# Minibinder design against an acyltransferase

Target acyltransferase: MLKLFVAEIRSWKIKDGVTIWFPEGVRIGRHVTINEGVFLDGFGGLSIGNHCRIAHGCSFISEDHVFDDPDTPIWQQGKRASPITLEDDVWCGCGVKVMRGVTIGRGSVIAAGSVVTRSIPPNSIAMGVPARVVRTRGTGGDRGPAA

Starting minibinder: RRPRRGHLRLKGEAELDVEELPNGRARIRVYFNGKLVFKEERPASKATAELLQRIFFAVAYARSPQ

Computed backbone of the complex, before any changes:
């Protein structure tokens, strides 16, 4: 059966200090550990794929304020919401921040402290503020020293 | 805009363990700080999978004073 295979083995461990807003908007796959102090905002939707590793202090923020009109107080302009998706086998280093609408592709690694504002392709290593892809996982040919 | 319902901050560690059984059923167990605090068997179906989050968050919220 489709997603029910999630039920075959230990699915989740969510550690001390994790904060979840709008939990009905959060979906978590098999074998996910969410470490201490992680912030999960499900307002715009948040999906975490199978085997993801979320280090301590990460934040997943599926919404933000509209501020397009400088003549209106920000709190009166409403919010935008878009889903965040971590595909299977994603590793987010400690303190990573992921913004609304981002998809992090399967097998990608986000270095600690990065701020991810745009989607990351599969099998990528990304870092920085804002995060940029710096190489592909496990392939010397793409970005080897000779490139 | 959905109103803010649950604000879950764990004061401890919660674990969801789900095992699919041979007869097409699922065994759901929730642990808090290593102790089993909820268990149930249900059909291993899409409906059960969708319910896991509600079960887990309800149990974890009940154990974490807010």
């Amino acid at each position: 059966m489709l997603k029910l295979f999630v039920a075959e083995i230990r699915s989740w461990k969510i550690k001390d200090g994790v904060t979840i807003w709008f939990p009905e908007g959060v979906r978590i796959g098999r074998h996910v550990t969410i470490n201490e102090g992680v912030f999960l905002d499900g307002f715009g939707g948040l999906s975490i794929g199978n085997h993801c590793r979320i280090a301590h202090g990460c934040s997943f923020i599926s919404e933000d304020h509209v501020f397009d009109d400088p003549d209106t107080p920000i709190w009166q302009q409403g919010k935008r919401a878009s889903p965040i998706t971590l595909e299977d086998d994603v590793w987010c280093g400690c303190g990573v921040k992921v913004m609304r609408g981002v998809t992090i592709g399967r097998g990608s690694v986000i270095a600690a402290g990065s701020v991810v504002t745009r989607s990351i392709p599969p099998n990528s290593i990304a870092m920085g503020v804002p995060a940029r892809v710096v190489r592909t996982r496990g392939t010397g040919g793409d970005r080897g020293p000779a490139a | 805009r959905r109103p803010r319902r649950g604000h879950l901050r764990l004061k401890g560690e919660a674990e969801l363990d789900v095992e699919e059984l041979p007869n097409g059923r699922a065994r759901i167990r929730v642990y808090f700080n290593g102790k089993l605090v909820f268990k149930e068997e249900r059909p291993a179906s899409k409906a059960t999978a969708e319910l896991l989050q509600r079960i887990f968050f309800a149990v974890a919220y009940a154990r974490s004073p807010q």

All structures and binding effects described here were computed, not measured.

## Round 1: A14R, S45M, K46W

Our calculations indicated that A14R, S45M and K46W together disfavored complex formation. Binder Ala14 had paired its backbone with target Ile14, while the other two positions lay in a loop without stable target contacts. The variant could not be placed reliably, leaving the cause unclear.

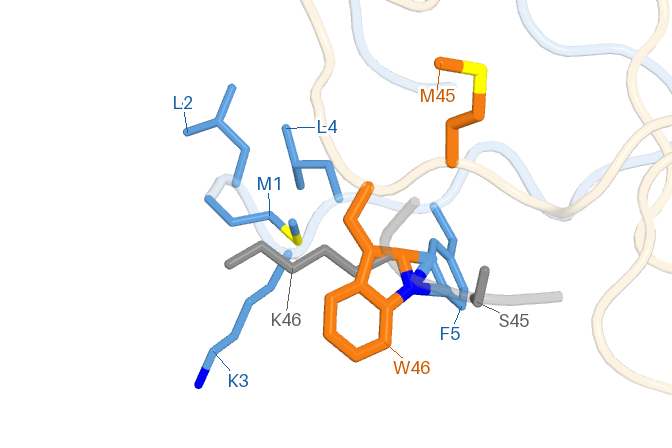
K46W and S45M with target Met1 to Phe5; old side chains are gray, new ones orange and target residues blue. Dashes in these pictures mark polar contacts in a single prediction; the text goes by what most predictions agree on, which may be fewer bonds.

## Round 2: R1M, E13Y, K46E

The R1M/E13Y/K46E variant was predicted to bring no gain and no loss, and was not kept. Binder Arg1 had rested on target Phe43, and binder Glu13 had formed a salt bridge with target Lys13. Tyrosine cannot supply that charge, but the variant's position was too uncertain to interpret.

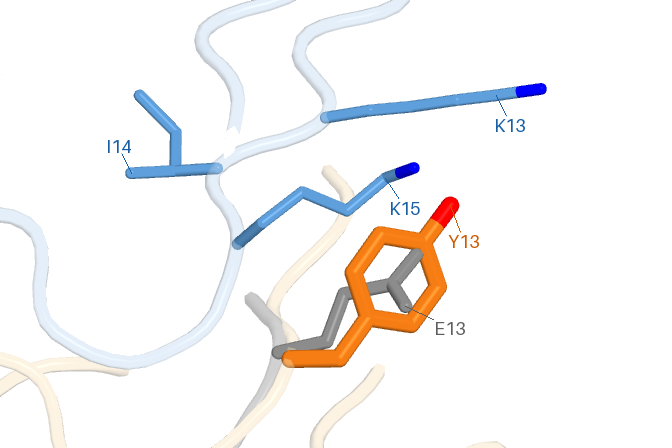
E13Y with target Lys13, Ile14 and Lys15.

## Round 3: R2K, E19R, Q53A

With R2K, E19R and Q53A, predicted affinity probably stayed level with the working design, which was retained. The binder's tail lost its salt bridge to target Glu24. In the helix, Ala53 gave up glutamine's hydrogen bond to the backbone of target Val26 but lay against that residue and Trp12, suggesting that nonpolar contact could substitute.

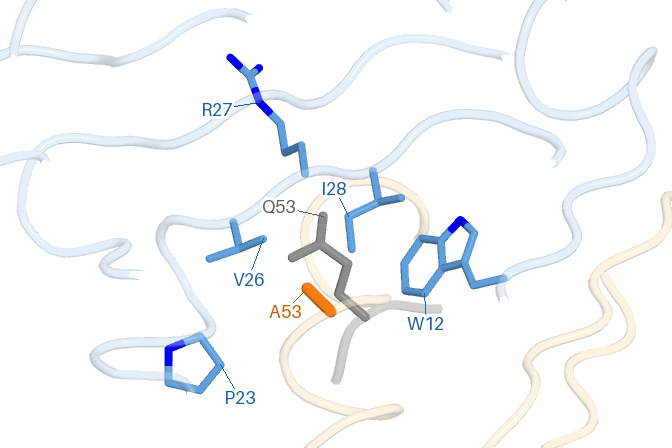
Q53A with target Trp12, Pro23 and Val26 to Ile28.

## Round 4: H7Y, R9N, E20K

The H7Y, R9N and E20K substitutions were neutral for predicted affinity and were set aside. Binder Tyr7 still touched target Trp21 but lacked histidine's hydrogen bond to it, while binder Asn9 gained one to target Thr19. These effects may have cancelled.

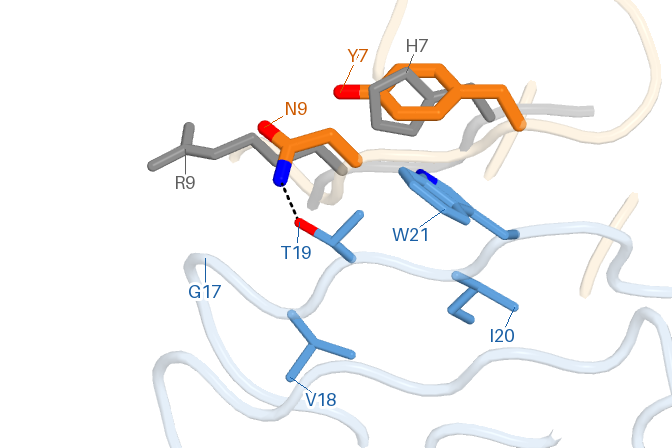
H7Y and R9N with target Gly17 to Trp21.

## Round 5: A14G, E20D, F57D

Binding was modelled for A14G/E20D/F57D, and the result was a loss relative to the working design. Binder Phe57 had covered target Ile20, Pro23 and Val26, a nonpolar patch ill suited to aspartate. Glycine may also have loosened the binder's second strand, though no dependable complex emerged to check either idea.

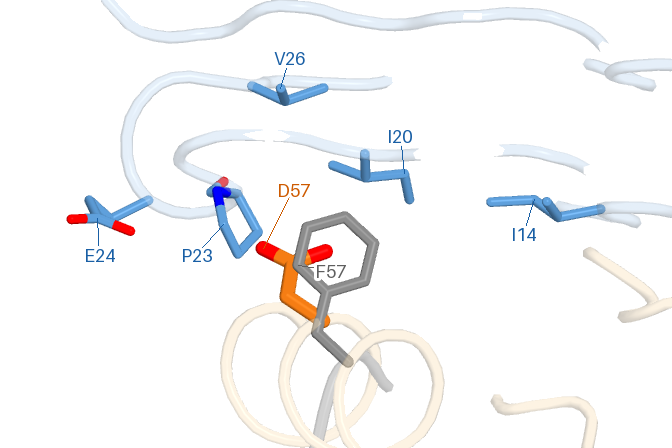
F57D, overlaid on the earlier design's pose, with target Ile14, Ile20, Pro23, Glu24 and Val26.

## Round 6: G6P, E15Q, A49D

Our calculations indicated that G6P, E15Q and A49D strongly favored complex formation, and this variant became the working design. Binder Ala49 had made no lasting contact, whereas Asp49 formed salt bridges with target Arg10 and Arg30. Binder Gln15 settled against target Lys13, Pro6 grazed target Pro23, and the second strand gained backbone pairing with target Glu8. Charge matching plausibly helped, but no change was tested alone.

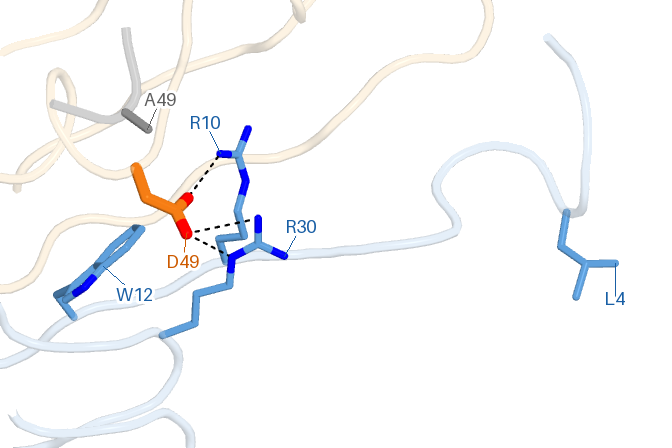
A49D with target Leu4, Arg10, Trp12 and Arg30.

## Round 7: L10G, L21F

The L10G/L21F variant was dropped, with far weaker predicted binding. Binder Leu10 had leaned on target Ile14 and paired with the backbone of target Gly17 and Val18; binder Leu21 had only brushed target Val6. Glycine may have removed a strand anchor, although the variant had no reliable placement.

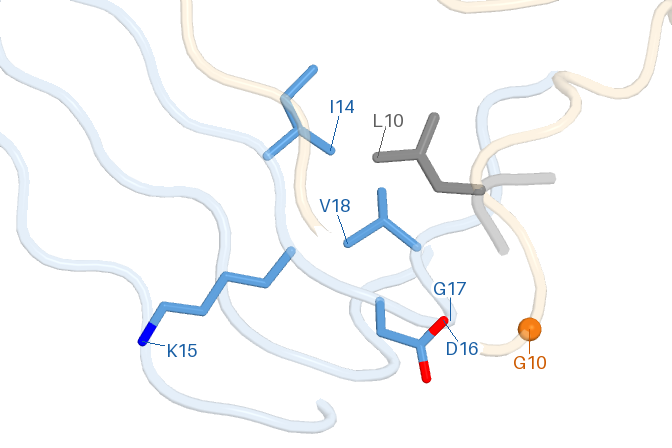
L10G, overlaid on the earlier design's pose, with target Ile14 to Val18.

## Round 8: R1H, Q53M

With R1H and Q53M, predicted affinity probably rose above the working design, and both were carried forward. Binder Gln53 had hydrogen-bonded to the backbone of target Val26 and Ile28. Met53 instead nestled among target Trp12, Pro23, Val26 and Ile28, a good setting for a flexible nonpolar chain. Binder His1 only skimmed target Phe43, so methionine seemed the likelier contributor.

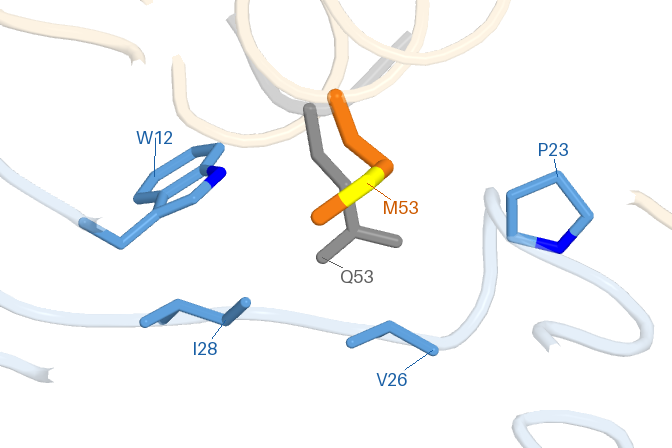
Q53M, with the old binder overlaid on the new pose, beside target Trp12, Pro23, Val26 and Ile28.

## Round 9: E20D, E50Y, M53Q

The E20D, E50Y and M53Q substitutions left predicted affinity about the same and were not adopted. Binder Gln53 lost methionine's contacts with target Trp12, Pro23 and Val26. Possibly in compensation, binder Asp20 formed a salt bridge with target Arg10, and binder Tyr50 lay against target Arg27 and hydrogen-bonded to the Glu24 backbone.

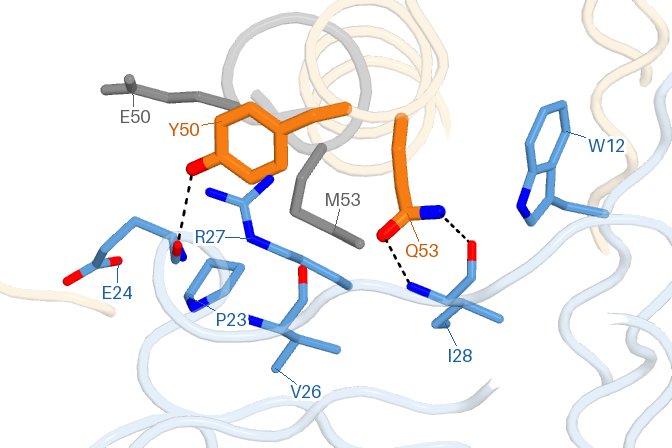
M53Q and E50Y with target Trp12, Pro23, Glu24 and Val26 to Ile28.

## Round 10: M53Q, F57N

Modelling of M53Q/F57N showed a large loss in binding. Both helix positions turned polar beside target Pro23. Although binder Gln53 found new hydrogen bonds, the binder shifted and lost backbone pairing with target Ile20 and Asp16. Since M53Q had been tolerated in round 9, removing binder Phe57, or both nonpolar side chains together, was the likelier problem.

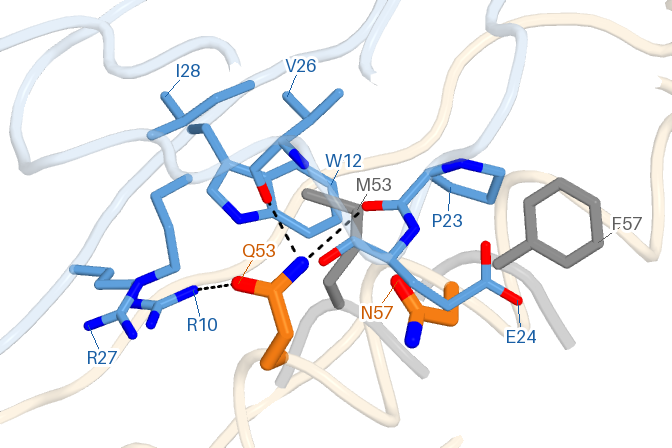
M53Q and F57N with target Arg10, Trp12, Pro23, Glu24 and Val26 to Ile28.

## Round 11: H7M, L8T, M53G

Our calculations indicated that H7M, L8T and M53G strongly disfavored complex formation. Binder His7 had touched target Trp21, and binder Leu8 had paired with target Ile20. Glycine removed the methionine side chain and may have weakened the helix, but without a trustworthy model the effects could not be separated.

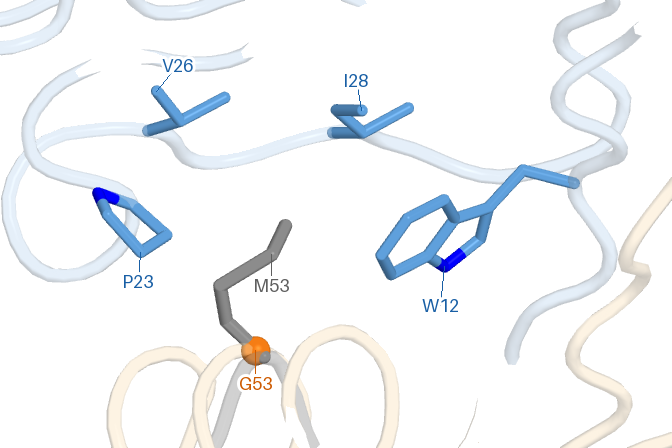
M53G with target Trp12, Pro23, Val26 and Ile28.

## Round 12: E13S, Q15N

The E13S/Q15N variant was rejected, as it was predicted to bind far less well. Binder Ser13 exchanged the salt bridge to target Lys13 for a hydrogen bond to the target Asp16 backbone, and neighboring Gly12 lost its backbone pairing there. Binder Asn15 still touched target Lys13, pointing tentatively to the altered loop.

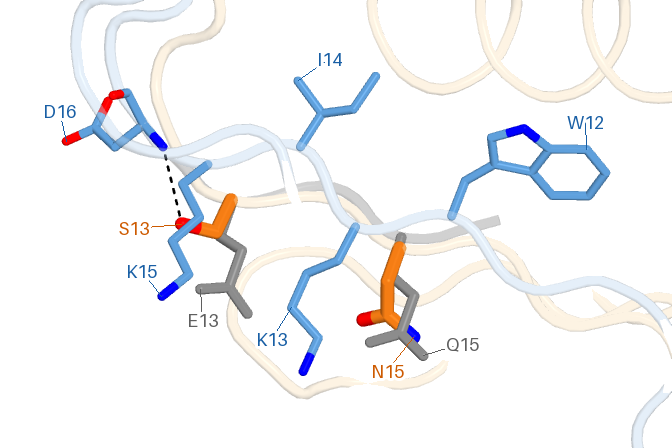
E13S and Q15N with target Trp12 to Asp16.

## Round 13: H7R, L16F, D17E

With H7R, L16F and D17E, predicted affinity probably sank below the working design. Binder Arg7 made less contact with target Trp21 than histidine had, while binder Phe16 stayed on target Trp12. Binder Glu17 reached target Ile9, but binder Val18 lost its pairing with that residue, suggesting a disturbed strand.

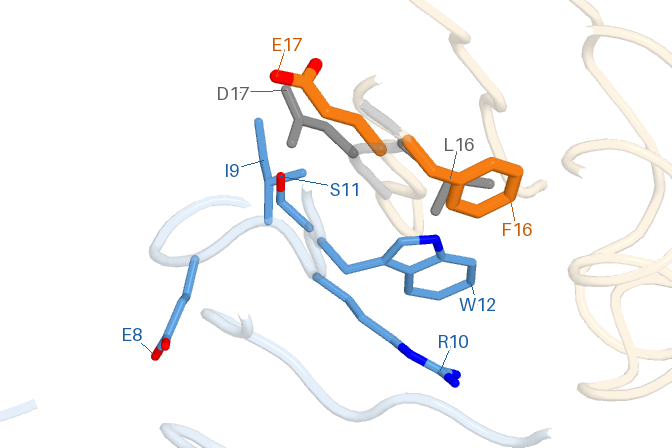
L16F and D17E with target Glu8 to Trp12.

## Round 14: E13D, E50Y

The E13D and E50Y substitutions sharply reduced predicted affinity. The shorter binder Asp13 no longer bridged to target Lys13 and sat near the like-charged target Glu36. Binder Tyr50 made no stable contact. As E50Y had been tolerated in round 9, position 13 was the stronger suspect.

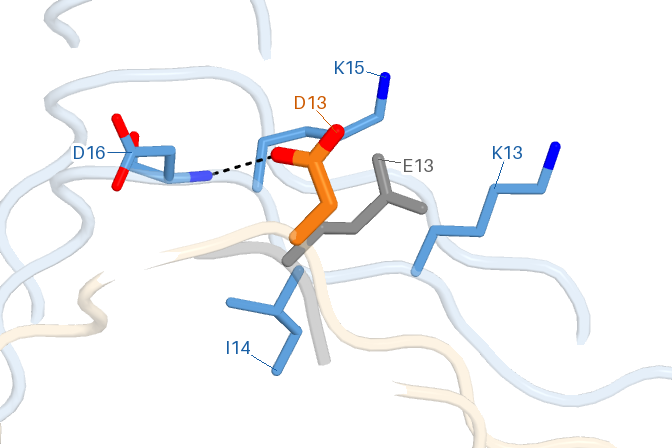
E13D with target Lys13 to Asp16.

## Round 15: L8W, R9S, D49S

For L8W/R9S/D49S, computed binding fell far below the working design. Binder Trp8 preserved backbone pairing with target Ile20, and binder Ser9 hydrogen-bonded to target Thr19. However, binder Ser49 could not keep the salt bridge to target Arg10, and binder Val18 separated from target Ile9. Either loss may have contributed.

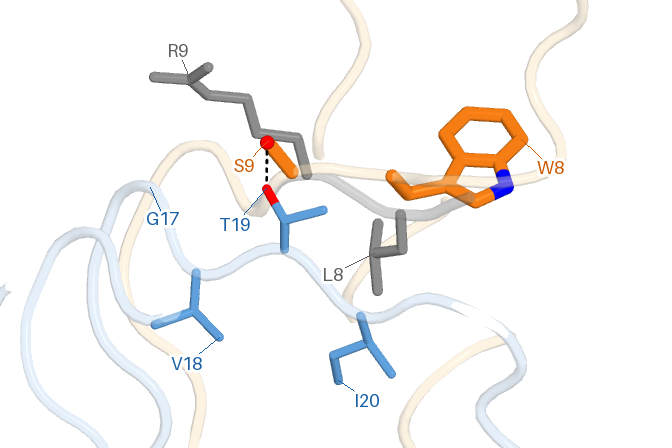
R9S and L8W with target Gly17 to Ile20.

## Round 16: L8W, K11R

Our calculations indicated that L8W with K11R strongly disfavored complex formation. Binder Trp8 again paired with target Ile20, and binder Arg11, like lysine, only grazed target Asp16. The contacts did not explain the loss, though both variants carrying the bulky Trp8 fared poorly.

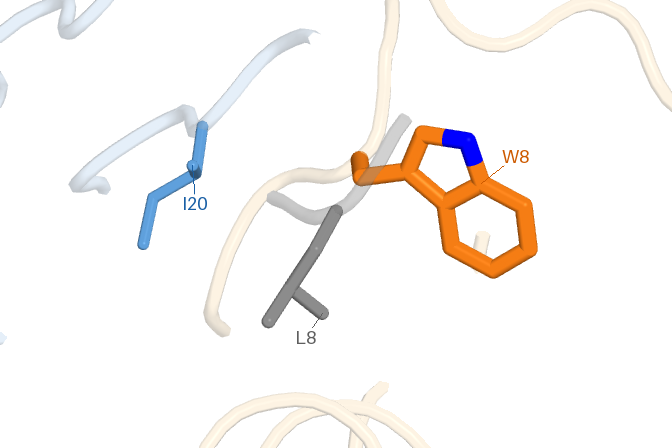
L8W with target Ile20.

## Round 17: L16F, L52Q

The L16F/L52Q variant was discarded for much weaker predicted binding. Binder Phe16 remained on target Trp12, but binder Gln52 lost leucine's contact with target Arg10. The second strand also lost contacts with target Val6, Ala7 and Ile9. As in round 13, the larger ring may have unsettled that strand.

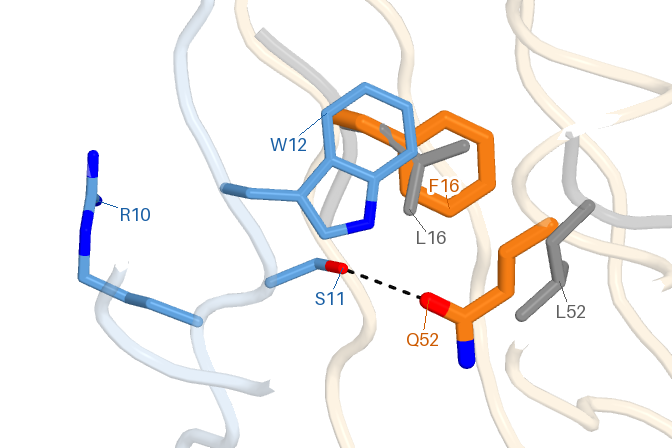
L16F and L52Q with target Arg10, Ser11 and Trp12.

## Round 18: P3V, L10I, G12E

With P3V, L10I and G12E, predicted affinity probably sank far below the working design. Binder Ile10 preserved leucine's contacts, but binder Val3 lost proline's contact with target Phe22. Binder Glu12 lost glycine's hydrogen bonds to target Asp16, perhaps because this loop needed a backbone shape that glycine adopts more easily.

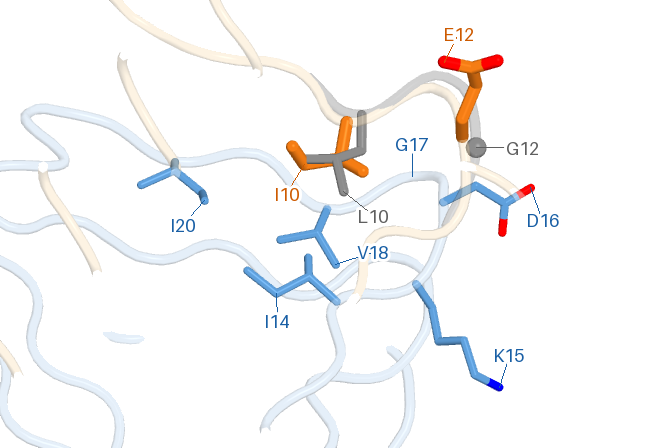
L10I and G12E with target Ile14 to Val18 and Ile20.

## Round 19: D49E, E50R

The D49E and E50R substitutions reduced predicted affinity. Binder Glu49 kept the salt bridge to target Arg10, while binder Arg50 put a positive charge near target Arg27, though contact remained marginal. The second strand lost its pairing with target Ala7, so keeping the salt bridge was apparently not enough.

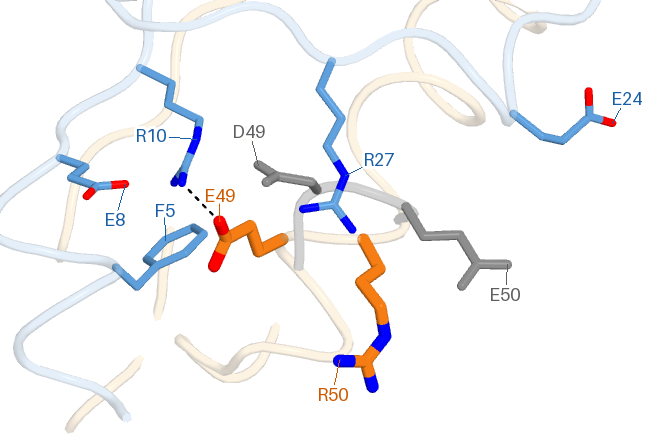
D49E and E50R with target Phe5, Glu8, Arg10, Glu24 and Arg27.

## Final design

The best design came from round 8 and carried R1H, G6P, E15Q, A49D and Q53M. It was predicted to bind far better than the start, with a confidently modelled interface.

Final sequence: HRPRRPHLRLKGEAQLDVEELPNGRARIRVYFNGKLVFKEERPASKATDELLMRIFFAVAYARSPQ

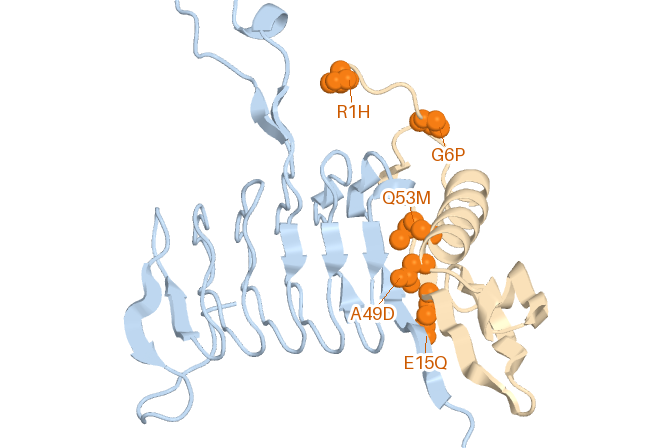
The final complex, with the target pale blue, the binder pale orange and side chains that differ from the start as orange spheres.

## What this target wants

The predictions favored backbone pairing along the target's strands: binder residues 8 and 10 with target Gly17 to Ile20, and binder residues 14 to 20 with target Ala7 to Ile14. In the loop between them, they favored binder Gly12 beside target Asp16 and binder Glu13 reaching target Lys13, although a variant with Tyr13 broke even earlier on.

On the binder helix, the models favored nonpolar Met53, Phe56 and Phe57 over the patch around target Trp12, Ile14, Pro23, Val26 and Ile28, with Asp49 and Leu52 meeting target Arg10. Position 53 also tolerated alanine or glutamine in some combinations.

The predictions argued against polar residues at binder position 57, glycine at 10, 14 or 53, replacing Gly12, shortening Glu13, and enlarging Leu8 or Leu16 to aromatics. Every round combined changes, so these preferences remain inferences.